# Mutating a nanobody against a Bacillales post-transcriptional regulator

Target, a post-transcriptional regulator from Bacillales (possibly one domain of it): MDMEGMSTAQLDENIQMMCNSKAEEFRLIGYENVTGKDIWNCVGSRYDKEGEPSLHKLVNDILSLKVTAFMNFMTISAYKGSTFD

Starting nanobody: EVQLVESGGGLVQPGGSLRLSCAASGFFFRAPDMSWVRQAPGKGLEWVATIDSYLGTIDYVDSVQGRFTISRDNAKKSLYLQMNSLRAEDTAVYYCARSYNDSSAKSLNFDKRGQGTLVTVSS

In silico complex, binder last:
């Protein structure tokens, strides 16, 4: 993917395409209910600690996401279903 | 540090308008879903509106549909709520909130929320 010169709408569409494709990859190996939004939530949640990513880093993080890291996120996310005080 | 800071509240007459802002810092604003929730005096929290971070889908509680407009500006790291045709029942402290879980906004399962901005609708 070439990030250079992308409009906001083009970036959004490319993010969706990549996340949907990654979700399909995970579904094909047996994780049946994974959506592109789940992938986006997983990748996007990393940046509280790492800081705001460059566009190149964001794309790489989506494309290289491992199923084990994703499943760990889904497990931790289930425990954090409450509002903060 | 993750921060969400609401502003734009005030006293307004019924039928009037206000625009609320929420300034975000300390996180990748583009990533989470963003919501407005409100708490009327002596009442619990009520979900008001959400703008999805993935498809940009917008949803509102029925009582504000057609009167309120949620928007986000990822470049300015800001969330907005344009409130028109305000009614006494809209009086509340309004909070901006983020979430990383699908459909968690309506169940009030937010990761972070701000300290709120007061909207009073009174003649």
């Amino acid at each position: 993917m070439d990030m250079e010169g992308m409009s906001t709408a083009q970036l959004d569409e490319n993010i969706q395409m990549m996340c949907n494709s990654k979700a399909e990859e995970f579904r094909l190996i047996g994780y049946e209910n994974v959506t592109g939004k789940d992938i986006w939530n997983c990748v996007g949640s990393r940046y509280d600690k790492e800081g705001e990513p460059s566009l190149h880093k964001l794309v790489n993080d989506i494309l290289s996401l491992k199923v084990t890291a994703f499943m760990n996120f889904m497990t931790i996310s289930a425990y954090k279903g409450s509002t903060f005080d | 540090e993750v921060q969400l800071v609401e502003s734009g509240g005030g006293l307004v007459q019924p039928g009037g308008s206000l625009r609320l802002s929420c300034a975000a810092s300390g996180f990748f604003f583009r990533a989470p879903d963003m919501s407005w929730v409100r708490q009327a005096p002596g009442k619990g929290l009520e979900w008001v509106a959400t703008i999805d971070s993935y498809l940009g889908t917008i949803d509102y509680v029925d009582s504000v549909q057609g009167r309120f407009t949620i928007s986000r500006d990822n470049a300015k790291k800001s969330l907005y709520l344009q409130m028109n045709s305000l009614r006494a029942e809209d009086t509340a402290v309004y909070y901006c909130a983020r979430s990383y879980n699908d459909s968690s906004a309506k169940s009030l399962n937010f990761d972070k929320r701000g300290q709120g901005t007061l909207v009073t609708v009174s003649s």

The site centred on a target helix bearing K37, W40, N41 and G44, flanked by a helix bearing Q16 and N20 and by loops. At the start, binder Y54 in CDR2 lay against both helices. Salt bridges joined binder D33 and D52 to target K37, binder R30 to target D12, and binder R98 to target D48.

All structures and effects on binding were computed, not measured in an experiment. Numbering is sequential along each chain, not an antibody scheme. Each trial mutated the best binder so far, called the parent.

## Trial 1: A31L, L55Y

Predicted binding after A31L and L55Y was about the same, so the parent stayed. In CDR1, L31 packed against target W40, N41 and G44 but lacked alanine's backbone hydrogen bond to W40. In CDR2, residue 55 moved from target Q16 to K37. The pose shifted, breaking binder R98's salt bridge while F28 gained a hydrogen bond, so gains and losses may have cancelled.

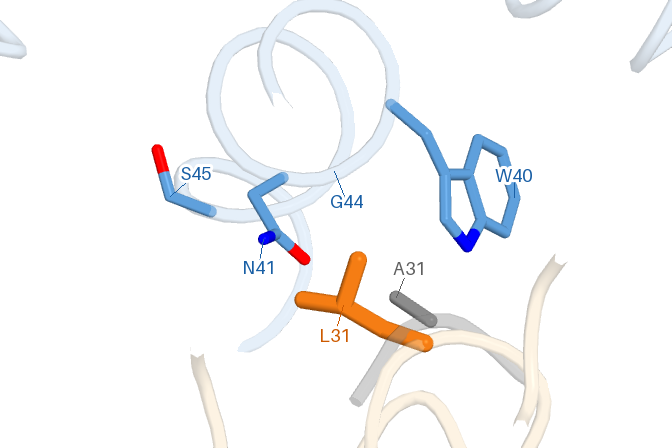
A31L beside target W40, N41 and G44, with the old side chain gray, the new one orange and target residues blue. Throughout, dashed lines are the polar contacts of just the one model drawn; a bond that most other predictions lack is treated as absent in the text.

## Trial 2: Y100Q, L108T

Giving the binder Y100Q and L108T, both in CDR3, resulted in essentially no predicted change, and neither was kept. Y100 had hydrogen-bonded to target N41 and rested on G44 and S45, while L108 had grazed target T83. Neither replacement held a contact in the shifted pose. The contacts did not explain why this was tolerated.

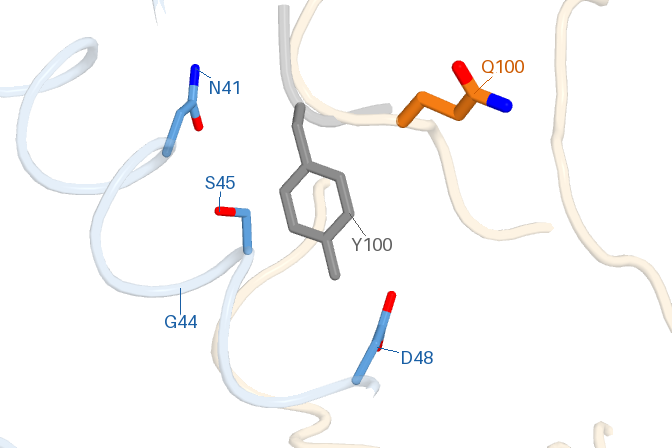
Y100Q beside target N41, G44, S45 and D48.

## Trial 3: A31D, S53D

The modelled interaction between the target and the A31D, S53D variant suffered. D31 added hydrogen bonds to target W40 and S45, while CDR2 residue 53 traded its bonds to target K37 and W40 for a backbone bond with L11. The binder moved, and its R30 lost the salt bridge to target D12. Partly burying two carboxylates may have cost more than the new bonds repaid.

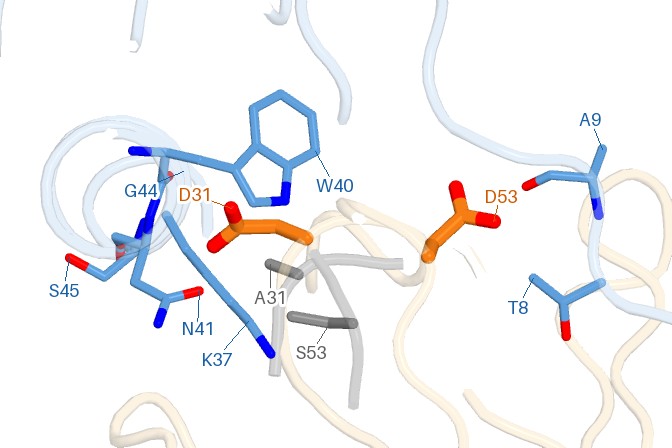
A31D and S53D with target K37, W40, G44 and S45.

## Trial 4: G26R, L55R

G26R and L55R yielded a binder predicted to grip more firmly than the parent, and both were carried forward. CDR1 residue 26 still only brushed target D48. R55 hydrogen-bonded to target Q16, where leucine had merely packed, plausibly a better match for that polar amide. Binder R30 also left target D12 for the backbone of A9 and Q10 and packed against L11. Neither mutation could be credited alone.

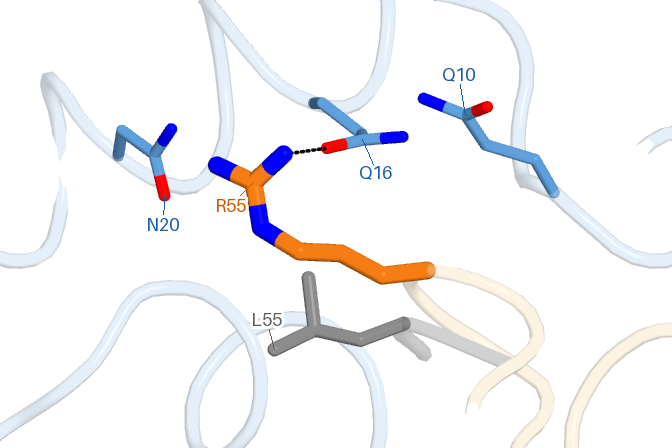
L55R beside target Q10, Q16 and N20.

## Trial 5: F28M, G56F, K112Y

The computation placed F28M, G56F and K112Y together below the parent. In CDR1, M28 retained target Y47 and P53 but lost the ring's contacts with W40 and E52. F56 in CDR2 reached target D12, and Y112 in CDR3 found no stable partner. As the pose changed, binder R30 returned from target A9–L11 to D12. Either loss could have mattered.

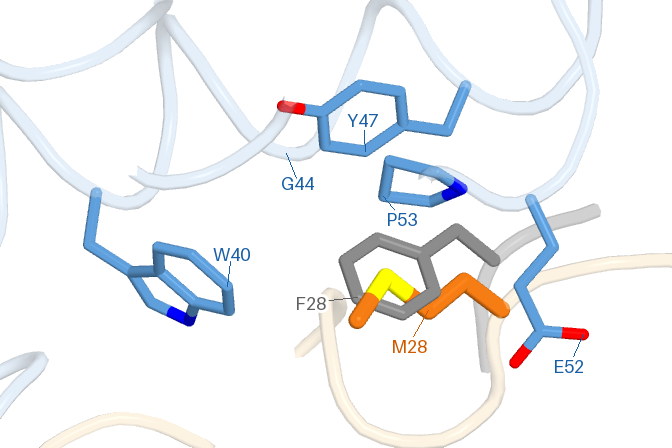
F28M among target W40, Y47, E52 and P53.

## Trial 6: R26G, Y54W

After R26G and Y54W, computed binding was about the same, and the parent stood. Residue 26 remained marginal. W54 kept tyrosine's backbone bonds and its packing on target L11, Q16, C19, G36, K37 and W40, suggesting room for either ring. Tyrosine's side-chain hydrogen bonds disappeared, as did binder R55's bond to target Q16.

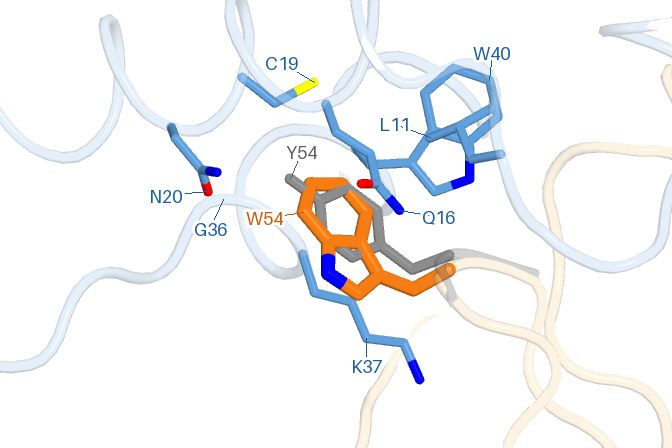
Y54W among target L11, Q16, N20, K37 and W40.

## Trial 7: R30Y, L108G

When the binder took on R30Y and L108G, the result was a predicted loss of binding. Y30 lay against target M3 and M6, abandoning A9–L11, and G108 lost a backbone hydrogen bond to target S82. Arginine's long, flexible side chain can donate hydrogen bonds to several backbone carbonyls, which tyrosine probably could not imitate.

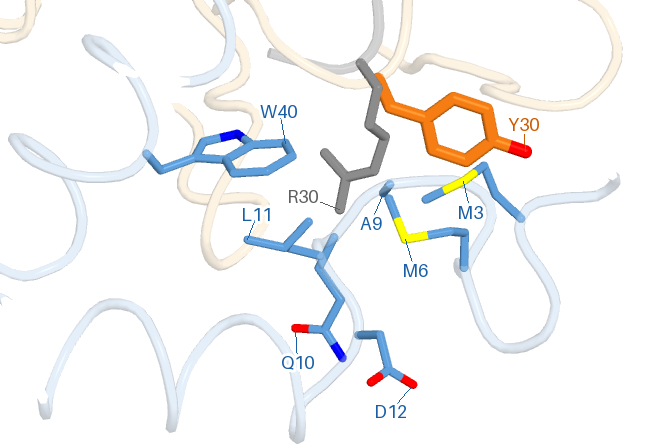
R30Y with target M3, M6, A9, Q10 and L11.

## Trial 8: G56F, F110Y

The target's interaction with the G56F, F110Y variant was predicted to weaken. In CDR3, F110 had packed against F84 in the target's C-terminal tail, but Y110 hardly reached it. F56 again met target D12, and binder R30 again left target A9–L11. That recurrence suggested that bulk at 56 displaced the arginine.

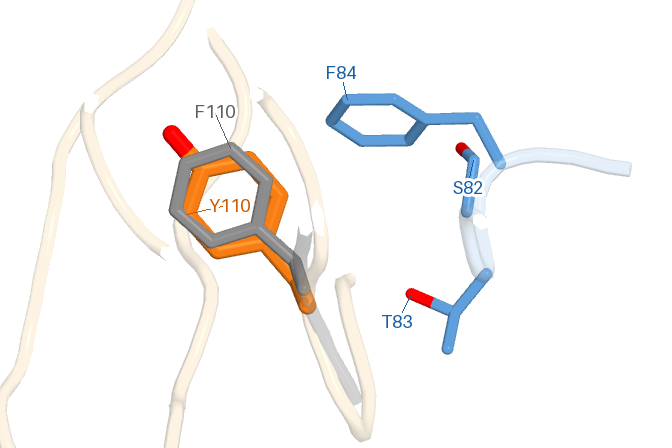
F110Y beside target S82, T83 and F84.

## Trial 9: R30E, D33H, R98Y

R30E, D33H and R98Y produced a binder expected to hold the target far less firmly than the parent. No reliable pose emerged, so new contacts could not be read. The mutations reversed the charge at 30 and removed the salt-bridge partners of target K37 and D48, presumably spoiling charge complementarity.

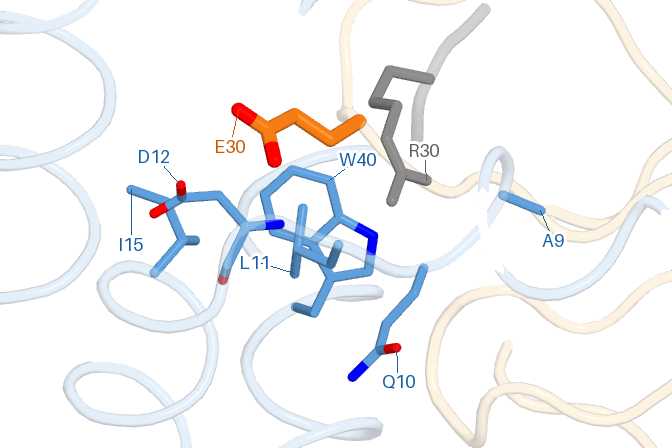
R30E, laid onto the parent's pose, near target A9, Q10, L11 and D12.

## Trial 10: I58T, F110S

Modelling ranked I58T with F110S below the parent. CDR2 residue 58 had no lasting contact before or after. S110 let go of target F84, as did binder L45 and R113, and binder D111 lost its salt bridge to target K80. Serine was probably too small and polar to hold the tail in place.

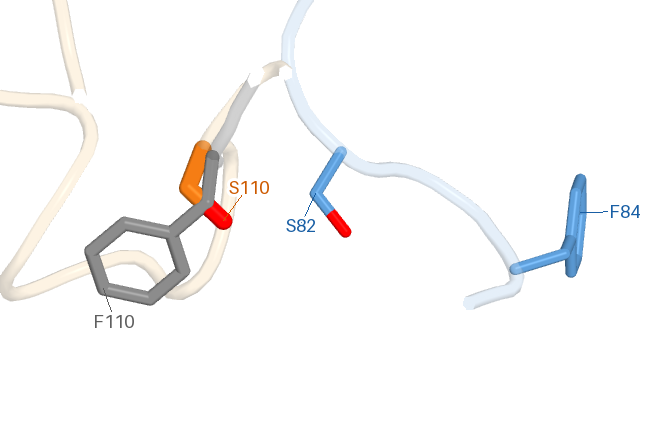
F110S beside target S82 and F84.

## Trial 11: Y54W, A105P

Predicted binding after Y54W and A105P was stronger, and this variant became the parent. W54 preserved tyrosine's packing and lay against target N20 instead of hydrogen-bonding to it. CDR3 residue 105 stayed off the target, though proline may have stiffened the loop, and binder A97 gained contact with target F84. Since Y54W had been neutral alongside R26G, the gain could not be assigned to tryptophan alone.

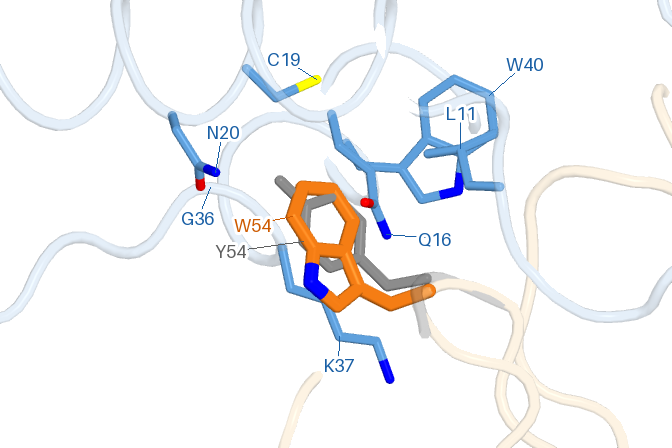
Y54W with target Q16, C19, N20, G36 and W40.

## Trial 12: R30Y, G56N

Introducing R30Y and G56N resulted in a large loss of predicted binding. Y30 exchanged target A9–L11 for M6, and N56 lost glycine's faint contact with target A9 and Q10. Binder W54's backbone bond with target L11 also broke, suggesting that CDR1 and CDR2 had held this loop jointly.

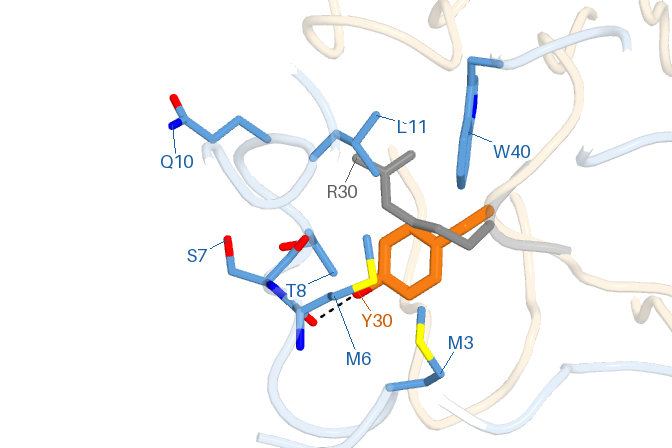
R30Y with target M6, Q10, L11 and W40.

## Trial 13: W54T, F110D

The computed interaction between the target and the W54T, F110D variant suffered greatly. Of tryptophan's broad patch, T54 reached only target K37 and W40. D110 lost target F84, which also left binder framework residues V37, L45 and Y95. Smaller polar side chains apparently could not replace the rings, though their separate costs remained unknown.

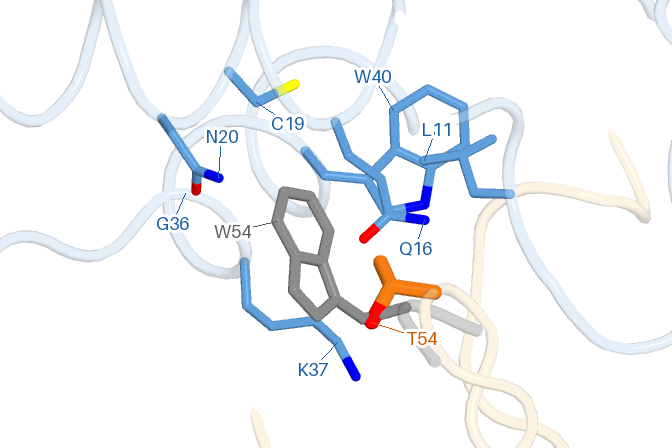
W54T among target L11, Q16, C19, K37 and W40.

## Trial 14: R30Y, N101Y

R30Y and N101Y gave a binder whose predicted grip was much weaker than the parent's. Y30 only skimmed target W40, and the hydrogen bonds to target A9–L11 vanished, including binder W54's. In CDR3, residue 101 went from grazing target N41 to packing against S77 and K80, which evidently did not compensate.

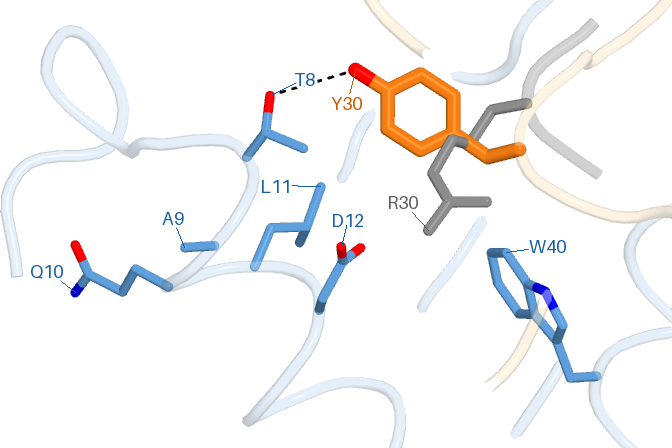
R30Y near target A9, Q10, L11 and W40.

## Trial 15: D33S, W54F, R55E

The prediction put D33S, W54F and R55E together below the parent. S33 lost the salt bridge to target K37. F54 retained much of tryptophan's packing but no longer reached target L11 or N20. Residue 55 stayed peripheral, though its new negative charge may have been unwelcome near target D12.

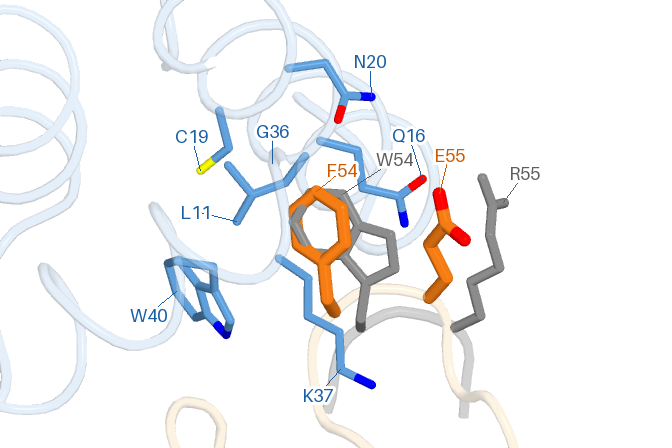
W54F and R55E with target L11, Q16, N20 and K37.

## Trial 16: A31T, N101S, F110Q

Modelled binding after A31T, N101S and F110Q was far weaker. T31 reproduced alanine's contacts with target W40 and G44, and residue 101 still scarcely met target N41. Q110 lost target F84, as did binder V37, L45 and Y95. Release of the tail was the likeliest cause, although F110Q was not tested alone.

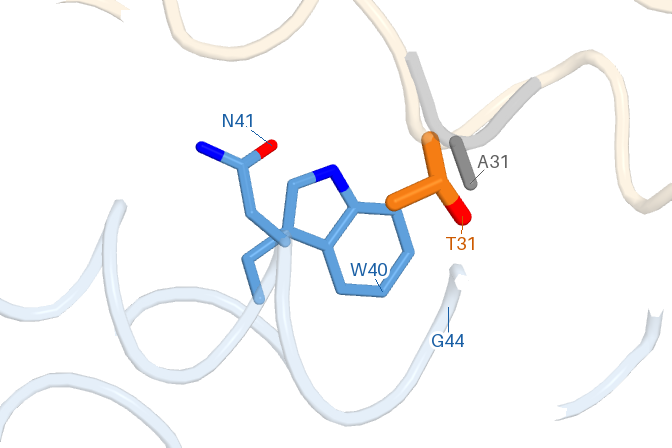
A31T beside target W40, N41 and G44.

## Trial 17: F28Y, A31S, S103D

When the binder took on F28Y, A31S and S103D, predicted binding improved, and all three were kept. S31 retained alanine's contacts and added a hydrogen bond to the backbone of target G44, plausibly because a small hydroxyl fitted close to the helix. Y28 stayed on target W40, Y47, E52 and P53 but lost L58. CDR3 residue 103 remained without a partner, and binder D52 lost its salt bridge to target K37. No mutation's share was isolated.

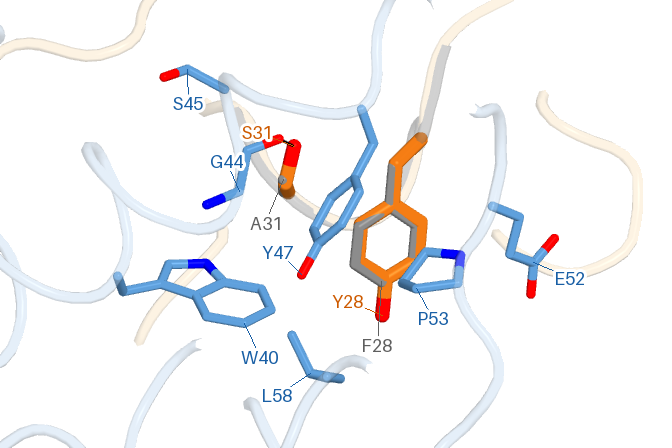
F28Y and A31S with target W40, G44, Y47, E52 and P53.

## Trial 18: R30Y, R55D

The target's predicted interaction with the R30Y, R55D variant suffered. Y30 again gave up target A9–L11 and only brushed W40, while residue 55 remained at the edge near target Q10. Binder D52 regained its salt bridge to target K37, apparently too little to offset the lost hold on the loop.

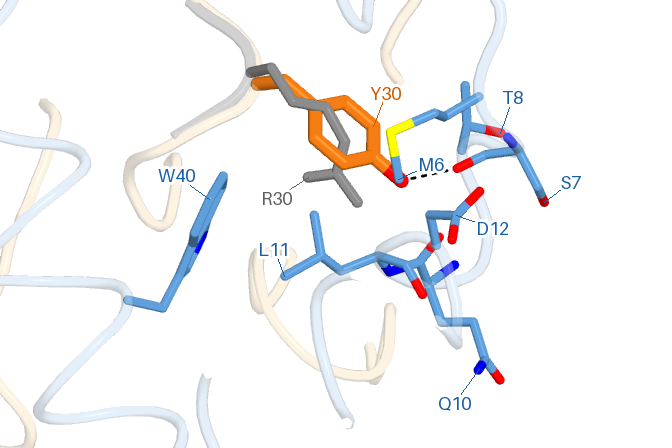
R30Y with target Q10, L11, D12 and W40.

## The final design

The best design came from trial 17. It carried G26R, F28Y, A31S, Y54W, L55R, S103D and A105P, had a confidently modelled interface, and was predicted to bind far better than the start.

Final nanobody: EVQLVESGGGLVQPGGSLRLSCAASRFYFRSPDMSWVRQAPGKGLEWVATIDSWRGTIDYVDSVQGRFTISRDNAKKSLYLQMNSLRAEDTAVYYCARSYNDDSPKSLNFDKRGQGTLVTVSS

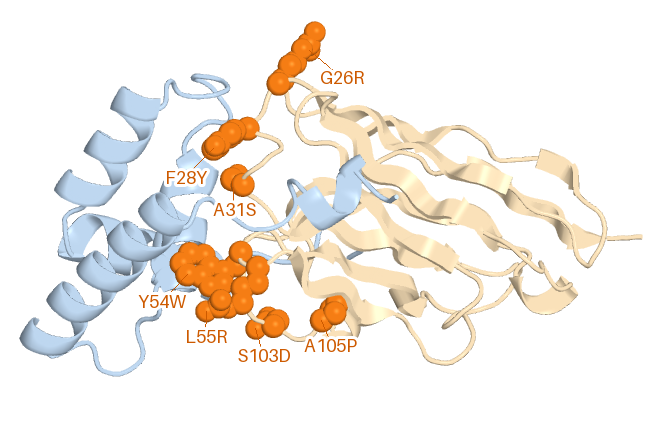
The final complex, with the target pale blue, the binder pale orange and side chains that differ from the start as orange spheres.

## What this target wants from a binder

Because mutations always came in groups, single-position preferences remain inferences. The predictions favored three main binder anchors. The first was a large aromatic at 54, tryptophan or tyrosine, spanning the target's Q16 and W40 helices. The second was arginine at 30, hydrogen-bonding to the backbone of target A9 and Q10. The third was phenylalanine at 110, packing around target F84 together with binder V37, L45, Y95 and A97.

Around these, the favored binders had an aromatic at 28 against target Y47 and P53, and a small uncharged residue at 31, serine in the best design. They kept D33 and R98 opposite target K37 and D48, with arginine at 55 and glycine at 56.

The predictions disfavored variants with tyrosine or glutamate at 30, a smaller residue at 54, a more polar one at 110, any tested side chain at 56, or acids at 31, 53 or 55. New contacts elsewhere did not make up for a lost anchor.